Changing an antibody Fv against a Nocardia DUF4254 protein

The target is the DUF4254 domain-containing protein from Nocardia huaxiensis.

Target sequence: MKLSSELWADHRRRRLEPPAPTESAFPTGEALLSAIRNHHIDDHPLTRYANKLGTVHRLLLKIPGTRTMLGIERVELIHAIDSWARTGDPTRQSCGSLGARIDLIAETQVRAYHLLMSEDPGDPRVHAAWHDLAQLVDDYTCATAESAS

Starting Fv, with its heavy (H:) and light (L:) chains each numbered sequentially: VH: EVQLQESGPSLVKPSQTLSLTCSVTGDSRDLFSLSWIRKFPGNKLEYMGYISFFGRTFYHPSLKSRISITRDTSKNQHYLQLSSVTTEDTATYYCANLSLAYWGEGTLVTVSA VL: DIVLTQSPATLSVTPGDSVSLSCRASQSVSDDLHWYQQKSHESPRLLIKYAKTLMSGIPSRFSGSGSGTDFTLSINSVETEDFGMYFCQQSKKFPFTFGGGTKLEIK

Predicted structure:
């Protein structure tokens, strides 16, 4: 298991990097999922925000009693994504909040992985979580293709 | 397991700045975020503030003009500064993780002329 | 700020008694209410998280109940090591606040 110490070190490195203000395209769903897992994080504001949301959701599972504190950080990340979407090319707009959409992807991926590692892989909850994740990623891909094309 | 230890002067004069250090040992990689709490004479506890995982600080409104919480992640240390102290700031000061599951031993700071 | 009122202020009991300690919030904190024990010359010890969740290593004689504004910490068959102060704490709304405490003492 990738423990919190690796997550802390990774976040220190990334916390000091400025956002890349000239990003012109949406990351793929695969790039978002990779960033949420803390595997590969492209030099793009959205993948950096997604990586932090993945960290927030993992910490919410690991450290009881941090719900409000991490909730504040979660809301600020959602707002940062939405601000990025609004200040760019108007064609980057998507239906609803892009931040809420990416947050739900991050939450669902973290939950699905947690269930897989904690439960029998044949448990219906594992399958349901991965199915939900696939749908959310498809929805993201459709929404950002319409905005970016 | 993590261990937390407060250190700093036990006596501070009024109008000076109270400065405390919290040293984190053990599996400290989970503790970029930290809380400061104080216990007044008479067993009243006050949550003073915290520094989040991403470095943002949150302070109790009554302390906001006088408090500073910082950290040095390379040393696994967190710092509390409380300026312009009065005798009302006499208390035992604790550092703790955000969930308040791990607490330091506490250090008594007396503010006296 | 959310005010937490604990009662009674002092509870005198004999080992073996079962007791309940009350914490009342001035507004709803949902289940964001936590219980701590503090013995003389020690740091606070987290007993129960989110109103009802017993922390690892805490004896099963401790339990928590309630939600919203009214919360109870119960100790079934008090043991001599249980004497000390008990605090509730809310984490629903910043600034987080503690109750005034209940002293559990030997009769």
């Amino acid at each position: 298991m990738k423990l919190s110490s690796e997550l802390w070190a990774d976040h220190r490195r990334r916390r000091l990097e400025p956002p890349a203000p000239t990003e012109s395209a949406f990351p793929t769903g695969e790039a978002l999922l990779s960033a949420i897992r803390n595997h590969h994080i492209d030099d793009h504001p959205l993948t950096r925000y997604a990586n932090k949301l993945g960290t927030v959701h993992r910490l919410l599972l690991k450290i009881p009693g941090t719900r409000t504190m991490l909730g504040i950080e979660r809301v600020e990340l959602i707002h940062a994504i939405d601000s990025w979407a609004r200040t760019g090319d108007p064609t980057r707009q998507s239906c609803g909040s892009l931040g809420a959409r990416i947050d739900l992807i991050a939450e669902t991926q973290v939950r699905a992985y947690h269930l897989l590692m904690s439960e029998d892989p044949g448990d219906p909850r594992v399958h349901a979580a991965w199915h939900d994740l696939a749908q959310l990623v498809d929805d993201y891909t459709c929404a950002t293709a319409e905005s970016a094309s | 397991e993590v261990q937390l230890q407060e250190s700093g002067p036990s006596l501070v004069k009024p109008s000076q700045t109270l400065s405390l250090t919290c040293s984190v040992t053990g599996d400290s990689r989970d503790l970029f975020s930290l809380s400061w709490i104080r216990k007044f004479p008479g067993n009243k506890l006050e949550y003073m503030g915290y520094i989040s995982f991403f470095g943002r600080t949150f302070y109790h409104p009554s302390l906001k003009s006088r408090i500073s919480i910082t950290r040095d992640t390379s040393k696994n240390q967190h710092y509390l500064q409380l300026s312009s102290v009065t005798t009302e700031d006499t208390a035992t000061y604790y550092c703790a993780n955000l969930s308040l599951a791990y607490w330091g031993e506490g250090t008594l700071v007396t503010v006296s002329a | 700020d959310i005010v937490l009122t604990q009662s009674p202020a002092t509870l005198s009991v004999t080992p073996g008694d079962s007791v309940s300690l009350s914490c009342r919030a001035s507004q709803s904190v949902s289940d964001d209410l936590h219980w701590y024990q503090q013995k003389s010359h020690e740091s606070p010890r987290l007993l129960i998280k989110y109103a009802k969740t017993l922390m690892s290593g805490i004896p099963s004689r401790f339990s928590g109940s309630g939600s919203g504004t009214d919360f109870t910490l119960s100790i079934n068959s008090v043991e001599t090591e249980d004497f000390g102060m008990y605090f509730c704490q809310q984490s629903k709304k910043f600034p987080f606040t503690f109750g005034g405490g209940t002293k559990l003492e030997i009769k």

All structures and outcomes described here are computed predictions, and none has been measured.

The first candidate, H:F32L/S99N, comes out ahead of the starting design in the prediction. In CDR-H3, H:Asn99 keeps the serine's contact with target Ile63, adds one with Gly65 and hydrogen-bonds to the backbone of Pro64. Neither residue at H:32, in CDR-H1, touches the target consistently. The longer polar side chain may suit this target loop, but the two effects cannot be separated. Both changes are kept.

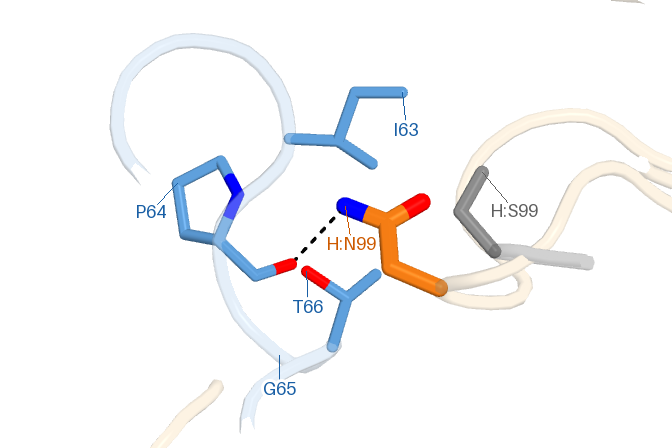
H:S99N beside target Ile63, Pro64 and Gly65, with the old side chain gray, the new one orange and the target blue. Here and below, any dashes link polar atoms that lie close in one sampled model; the discussion ignores those that don't recur across predictions.

With H:F54L in CDR-H2, the modelled interaction gets weaker. H:Phe54 lies against target Lys52, Val56 and Glu73, whereas the leucine variant cannot be placed reliably. In this binding orientation, the broad ring may be needed to span those helical residues, and it stays.

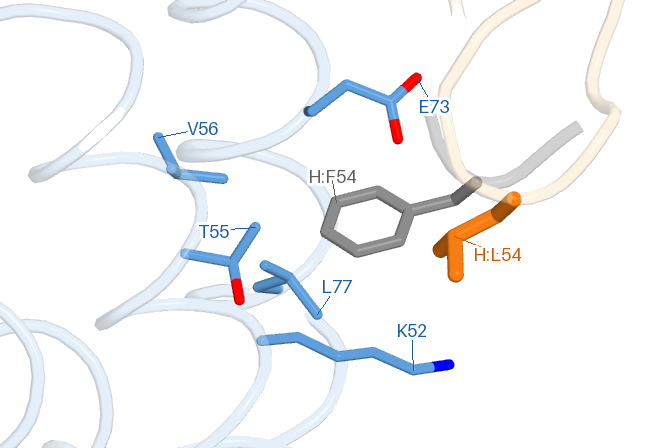
H:F54L overlaid on the earlier pose, near target Lys52, Val56 and Glu73.

Combining H:F58D with L:D31W/Y50W is predicted to destabilize the complex greatly. In the best design so far, H:Phe58 meets target Ile72, L:Asp31 forms a salt bridge with target Arg67, and L:Tyr50 packs and hydrogen-bonds along the target's Pro64 to Arg67 stretch. The candidate has no dependable pose, plausibly because it gives up nonpolar packing, a paired charge and a hydroxyl together.

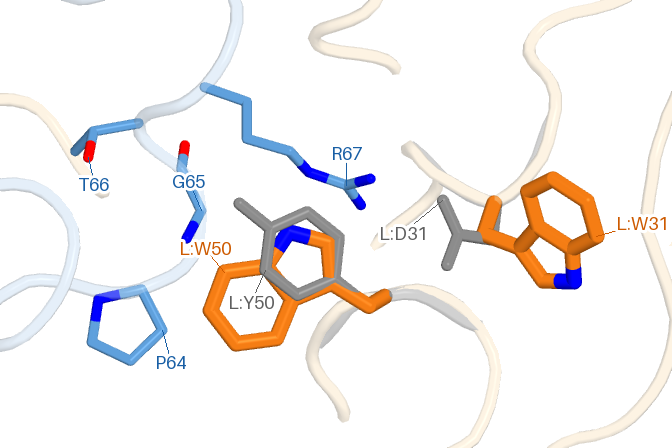
L:D31W/Y50W overlaid on the earlier pose, beside target Pro64 to Arg67.

H:S52T, in CDR-H2, is expected to give a much stronger binder. The serine hydrogen-bonds to target Glu73; threonine bonds to Glu76 instead and rests against both glutamates. The Fv shifts, bringing H:Arg29 against target Asn38 and letting H:Asp30 hydrogen-bond to target Asn38 and Thr55. Some packing is lost, including that of H:Phe54 on target Lys52. The added methyl group may favor an orientation that engages CDR-H1. The change is carried forward.

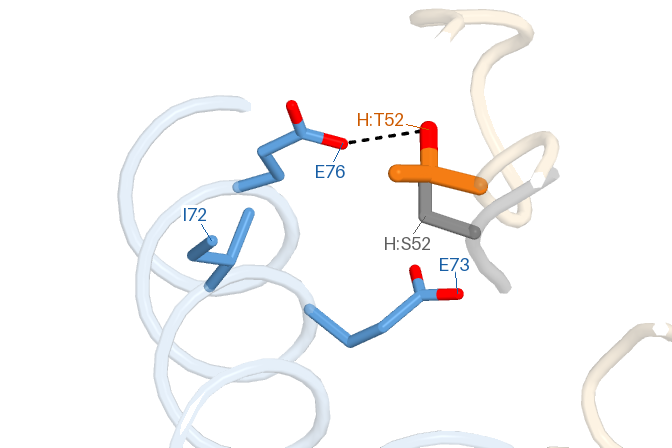
H:S52T near target Glu73 and Glu76, with the old binder overlaid on the new pose.

H:D30H/N99I with L:D31W falls far behind in the prediction. H:Asp30 pairs with target Arg58 besides making its hydrogen bonds, L:Asp31 pairs with target Arg67, and H:Asn99 touches target Ile63. No reliable pose emerges for the replacements. Removing the acidic partners of both arginines is a likely cost, although the isoleucine may also contribute.

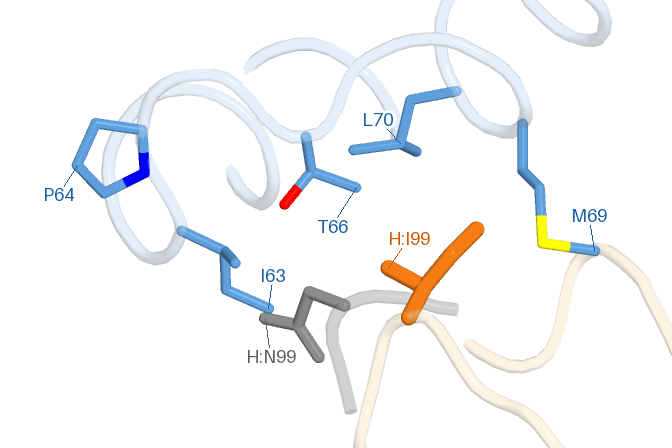
H:N99I with target Ile63, Pro64, Thr66, Met69 and Leu70.

The modelled interaction gets much weaker with H:T52S/R56M. Both original CDR-H2 residues hold target Glu76, H:Thr52 by a hydrogen bond and H:Arg56 by a salt bridge. The new contacts are uncertain, but neutral methionine cannot replace the charge, and serine undoes the earlier gain.

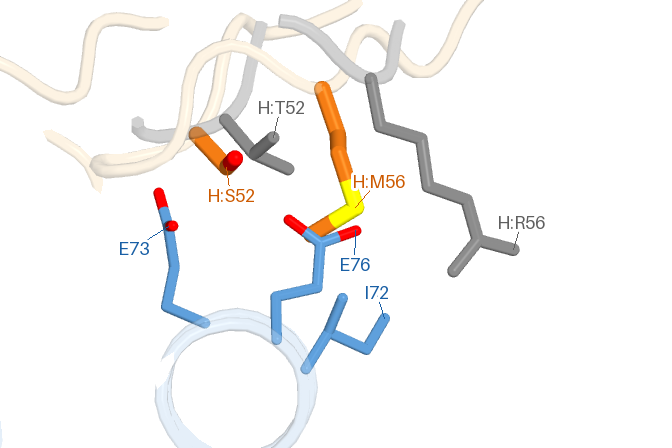
H:T52S/R56M overlaid on the earlier pose, near target Ile72, Glu73 and Glu76.

The candidate H:F53P/L98S is expected to be a far weaker binder. H:Phe53 lies against target Lys52 and Leu77, and its backbone hydrogen-bonds to Glu73. Proline, which has no backbone NH, touches target Leu59 instead. In CDR-H3, H:Leu98 covers target Thr66, Met69 and Leu70, while serine only grazes Ile63. The Fv shifts, and H:Asp30 loses its hydrogen bonds to target Asn38 and Thr55. Either change could be responsible.

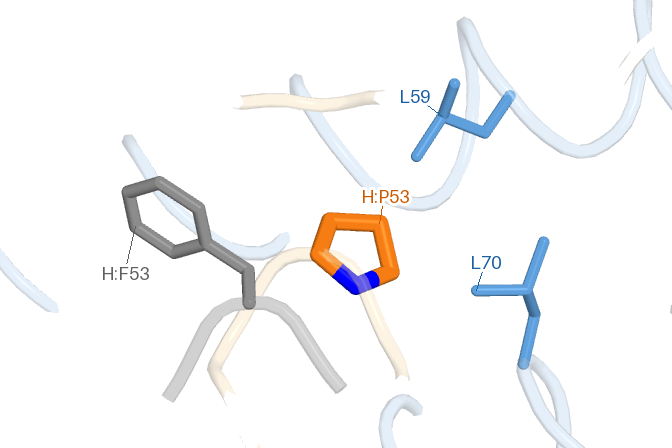
H:F53P near target Leu59 and Leu70, with the old binder overlaid on the new pose.

Together, H:L31V/Y50E and L:K92N are predicted to destabilize the complex sharply. H:31 has little contact before or after, and L:92 keeps its backbone hydrogen bond to target Thr68. Suspicion therefore falls on H:50 in CDR-H2, where tyrosine packs against target Met69 and hydrogen-bonds to Glu73. Glutamate scarcely reaches target Thr66 and Met69, and brings negative charge toward an acidic patch. The H:Thr52 bond to target Glu76 also disappears.

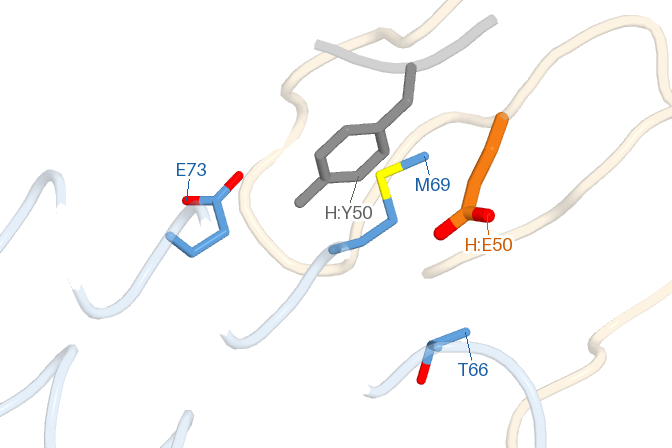
H:Y50E with target Thr66, Met69 and Glu73.

In the prediction, H:T52S/F58Y comes out far behind the best design so far. H:Tyr58 keeps the phenylalanine's contact with target Ile72, loses Met69 and adds hydrogen bonds to Glu73 and Glu76. However, H:Ser52 switches back to target Glu73, the pose shifts, and the CDR-H1 contacts gained with threonine vanish. This suggests that the new hydrogen bonds cannot make up for losing the orientation that threonine supports.

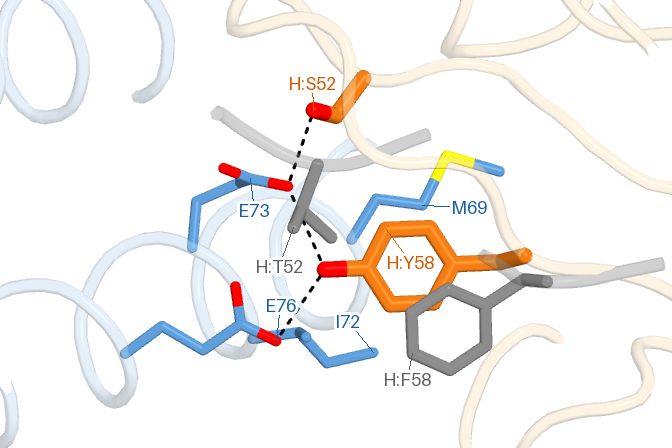
H:T52S/F58Y with target Met69, Ile72, Glu73 and Glu76.

H:Y50N alone makes the modelled interaction much weaker. Where tyrosine engages target Met69 and Glu73, asparagine merely brushes Met69, and CDR-H1 loses contacts with target Asn38, Arg58 and Glu73. Since a neutral replacement also fares poorly, loss of the ring may matter more here than the charge of the earlier glutamate.

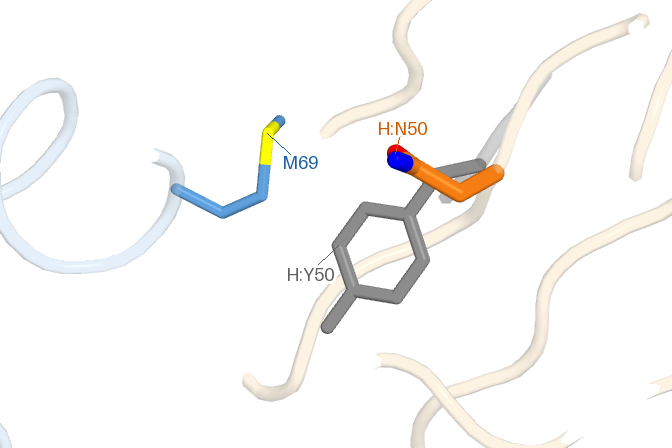
H:Y50N beside target Met69, with the old binder overlaid on the new pose.

H:R56I with L:D32S/Y50F is expected to be a much weaker binder. The changes remove the salt bridges from H:Arg56 to target Glu76 and from L:Asp32 to target Arg67. They also take the hydroxyl from L:Tyr50, a residue that hydrogen-bonds to the backbone of target Gly65. These polar losses probably add up, though the candidate yields no trustworthy pose to inspect.

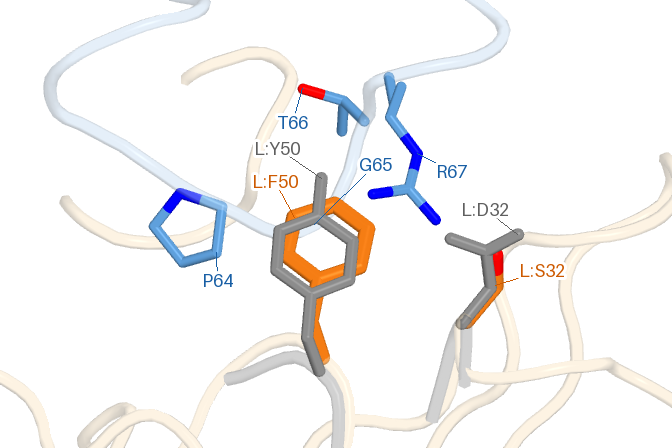
L:D32S/Y50F overlaid on the earlier pose, beside target Pro64 to Arg67.

H:F54L, now made alongside H:Thr52, is predicted to stabilize the complex. In the shifted pose, H:Phe54 faces target Tyr49, Glu76, Leu77 and Ala80, and leucine retains all but Ala80. Elsewhere, L:Tyr50 gains a hydrogen bond to the backbone of target Pro64, while H:Tyr50 lets go of target Glu73. The contacts do not clearly explain the gain, but different surroundings may be why the same change had the opposite effect earlier. Leucine is kept.

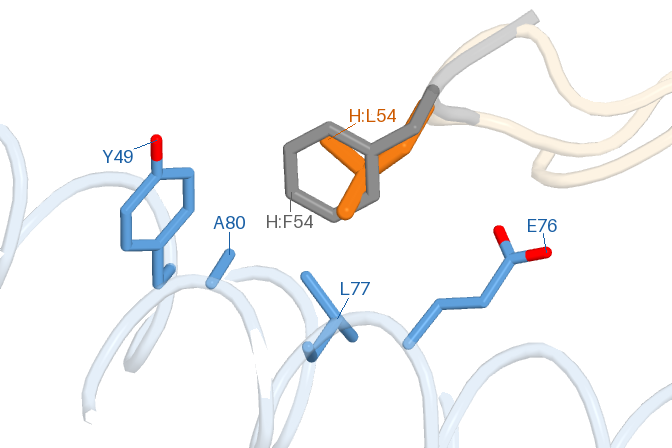
H:F54L with target Tyr49, Glu76, Leu77 and Ala80.

H:R29T/F53G with L:F96M lands far behind in the prediction. Glycine gives up the packing of H:Phe53 on target Lys52 and Leu77, along with its backbone bond to Glu73. H:29 trades a backbone bond to target Lys52 for contact with Asn38, and L:96 in CDR-L3 keeps target Met69 but loses Thr68. The missing ring at H:53 is a plausible cause, though it is not tested alone.

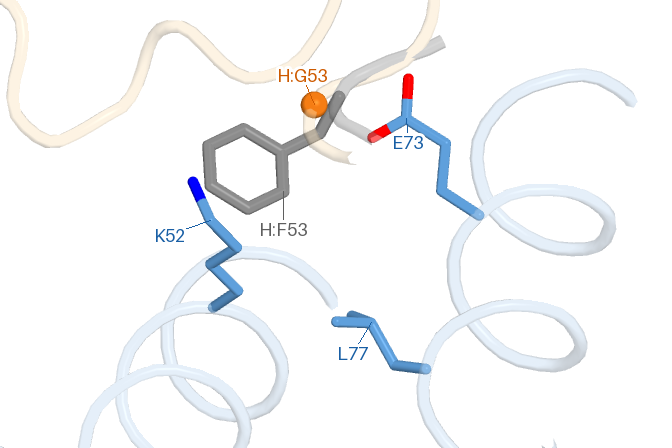
H:F53G with target Lys52, Glu73 and Leu77.

The modelled interaction weakens with H:S33L in CDR-H1. Serine sits at the fringe of target Met69 and Glu73, while leucine presses against Glu73. H:Phe53 gains contacts, but H:Leu32 loses its hold on target Lys52, Thr55 and Val56. The added bulk appears to displace a useful neighbor, and serine stays.

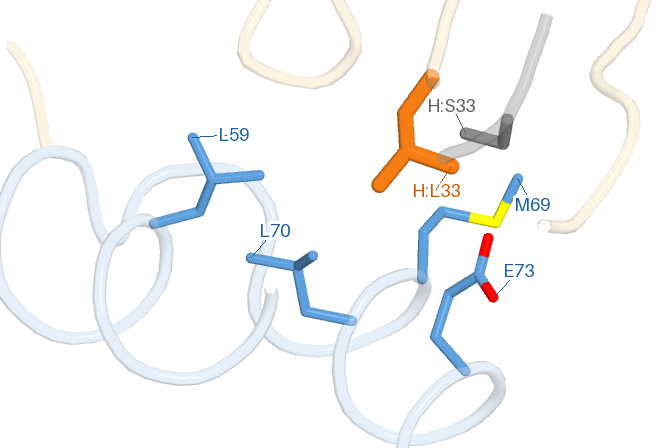
H:S33L with target Leu59, Met69, Leu70 and Glu73.

The candidate H:S28T/L34W/F53W is expected to be a stronger binder. H:Trp53 preserves the phenylalanine's packing on target Lys52 and Leu77 and its backbone bond to Glu73, and also reaches Tyr49. H:28 and H:34 make no lasting target contact in either form. The larger ring is the most visible explanation, although indirect effects through CDR-H1 remain possible. All three changes are kept.

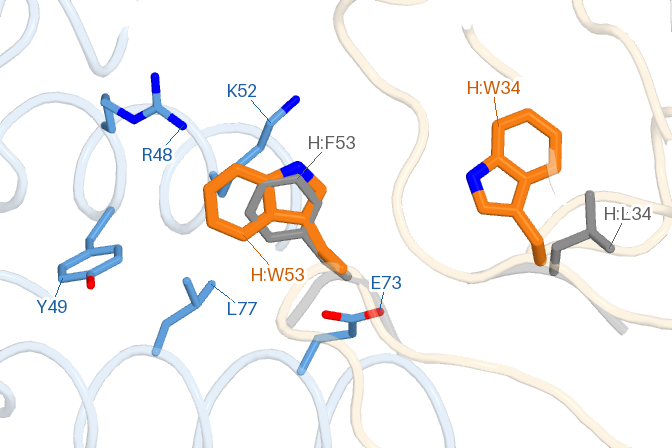
H:L34W/F53W with target Tyr49, Lys52, Glu73 and Leu77.

H:L54Y is predicted to destabilize the complex. Leucine rests on target Glu76 and Leu77, whereas tyrosine contacts Tyr49 and Ala80, and L:Tyr50 loses its packing on target Gly65. Like the comparison with phenylalanine, this suggests that a compact aliphatic side chain suits H:54 in the shifted pose.

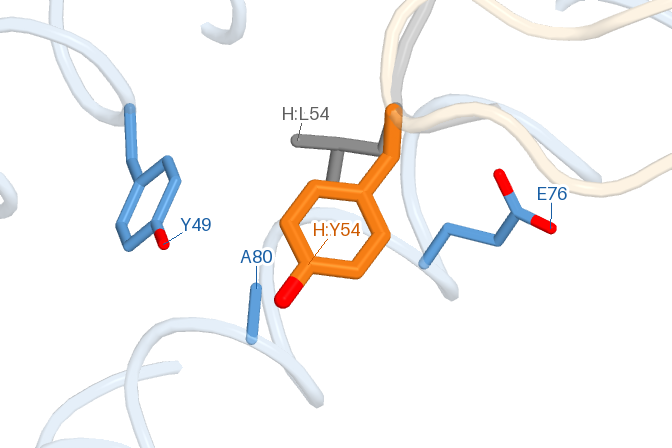
H:L54Y near target Tyr49, Glu76 and Ala80, with the old binder overlaid on the new pose.

H:L32F, which restores the starting residue, comes out behind in the prediction. H:Leu32 lies among target Lys52, Thr55, Val56 and Glu73. Phenylalanine touches all of these and Leu59 too, but H:Arg29 loses contact with target Asn38. The ring may nudge CDR-H1 out of place despite its wider reach, and leucine stays.

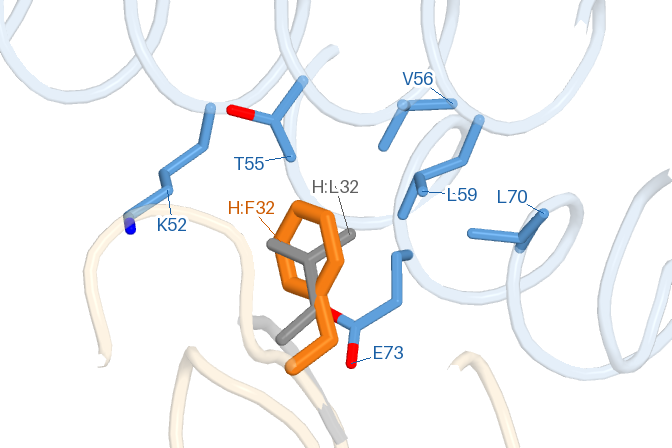
H:L32F with target Lys52, Thr55, Val56, Leu59 and Glu73.

The best design overall carries H:S28T/F32L/L34W/S52T/F53W/F54L/S99N with an unchanged light chain. It comes out far ahead of the start in the prediction, and its interface is modelled with confidence.

Final sequence: VH: EVQLQESGPSLVKPSQTLSLTCSVTGDTRDLLSWSWIRKFPGNKLEYMGYITWLGRTFYHPSLKSRISITRDTSKNQHYLQLSSVTTEDTATYYCANLNLAYWGEGTLVTVSA VL: DIVLTQSPATLSVTPGDSVSLSCRASQSVSDDLHWYQQKSHESPRLLIKYAKTLMSGIPSRFSGSGSGTDFTLSINSVETEDFGMYFCQQSKKFPFTFGGGTKLEIK

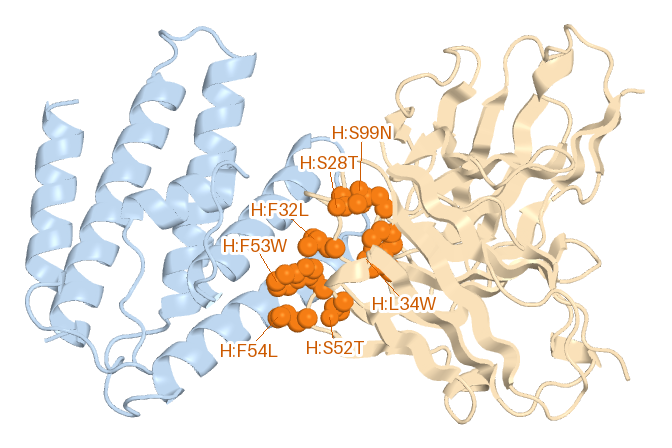
The whole final complex, with the target pale blue, the binder pale orange and side chains that differ from the start as orange spheres.

The predictions favor a binder that holds target Glu73 and Glu76 through CDR-H2. Threonine at H:52 gives the clearest single gain, and H:Arg56 supplies a complementary charge. Around them, the preferred side chains are a large aromatic at H:53 against target Tyr49, Lys52 and Leu77, tyrosine at H:50 against target Met69, and phenylalanine at H:58 against target Ile72. Leucine is favored at H:54, but only in the pose that accompanies H:Thr52. In CDR-H1, the favored pattern is aspartate at H:30 for target Asn38, Thr55 and Arg58, leucine at H:32 and a small serine at H:33.

On the light chain, the favored designs pair L:Asp31 and L:Asp32 with target Arg67, lay L:Tyr50 along target Pro64 and Gly65, and meet target Thr68 with L:Phe96 and the CDR-L3 backbone. That evidence is less direct, because light-chain changes come only in combinations. Overall, the predictions argue against removing salt bridges, shrinking the rings at H:50 and H:53, adding bulk at H:32 or H:33, or returning H:52 to serine.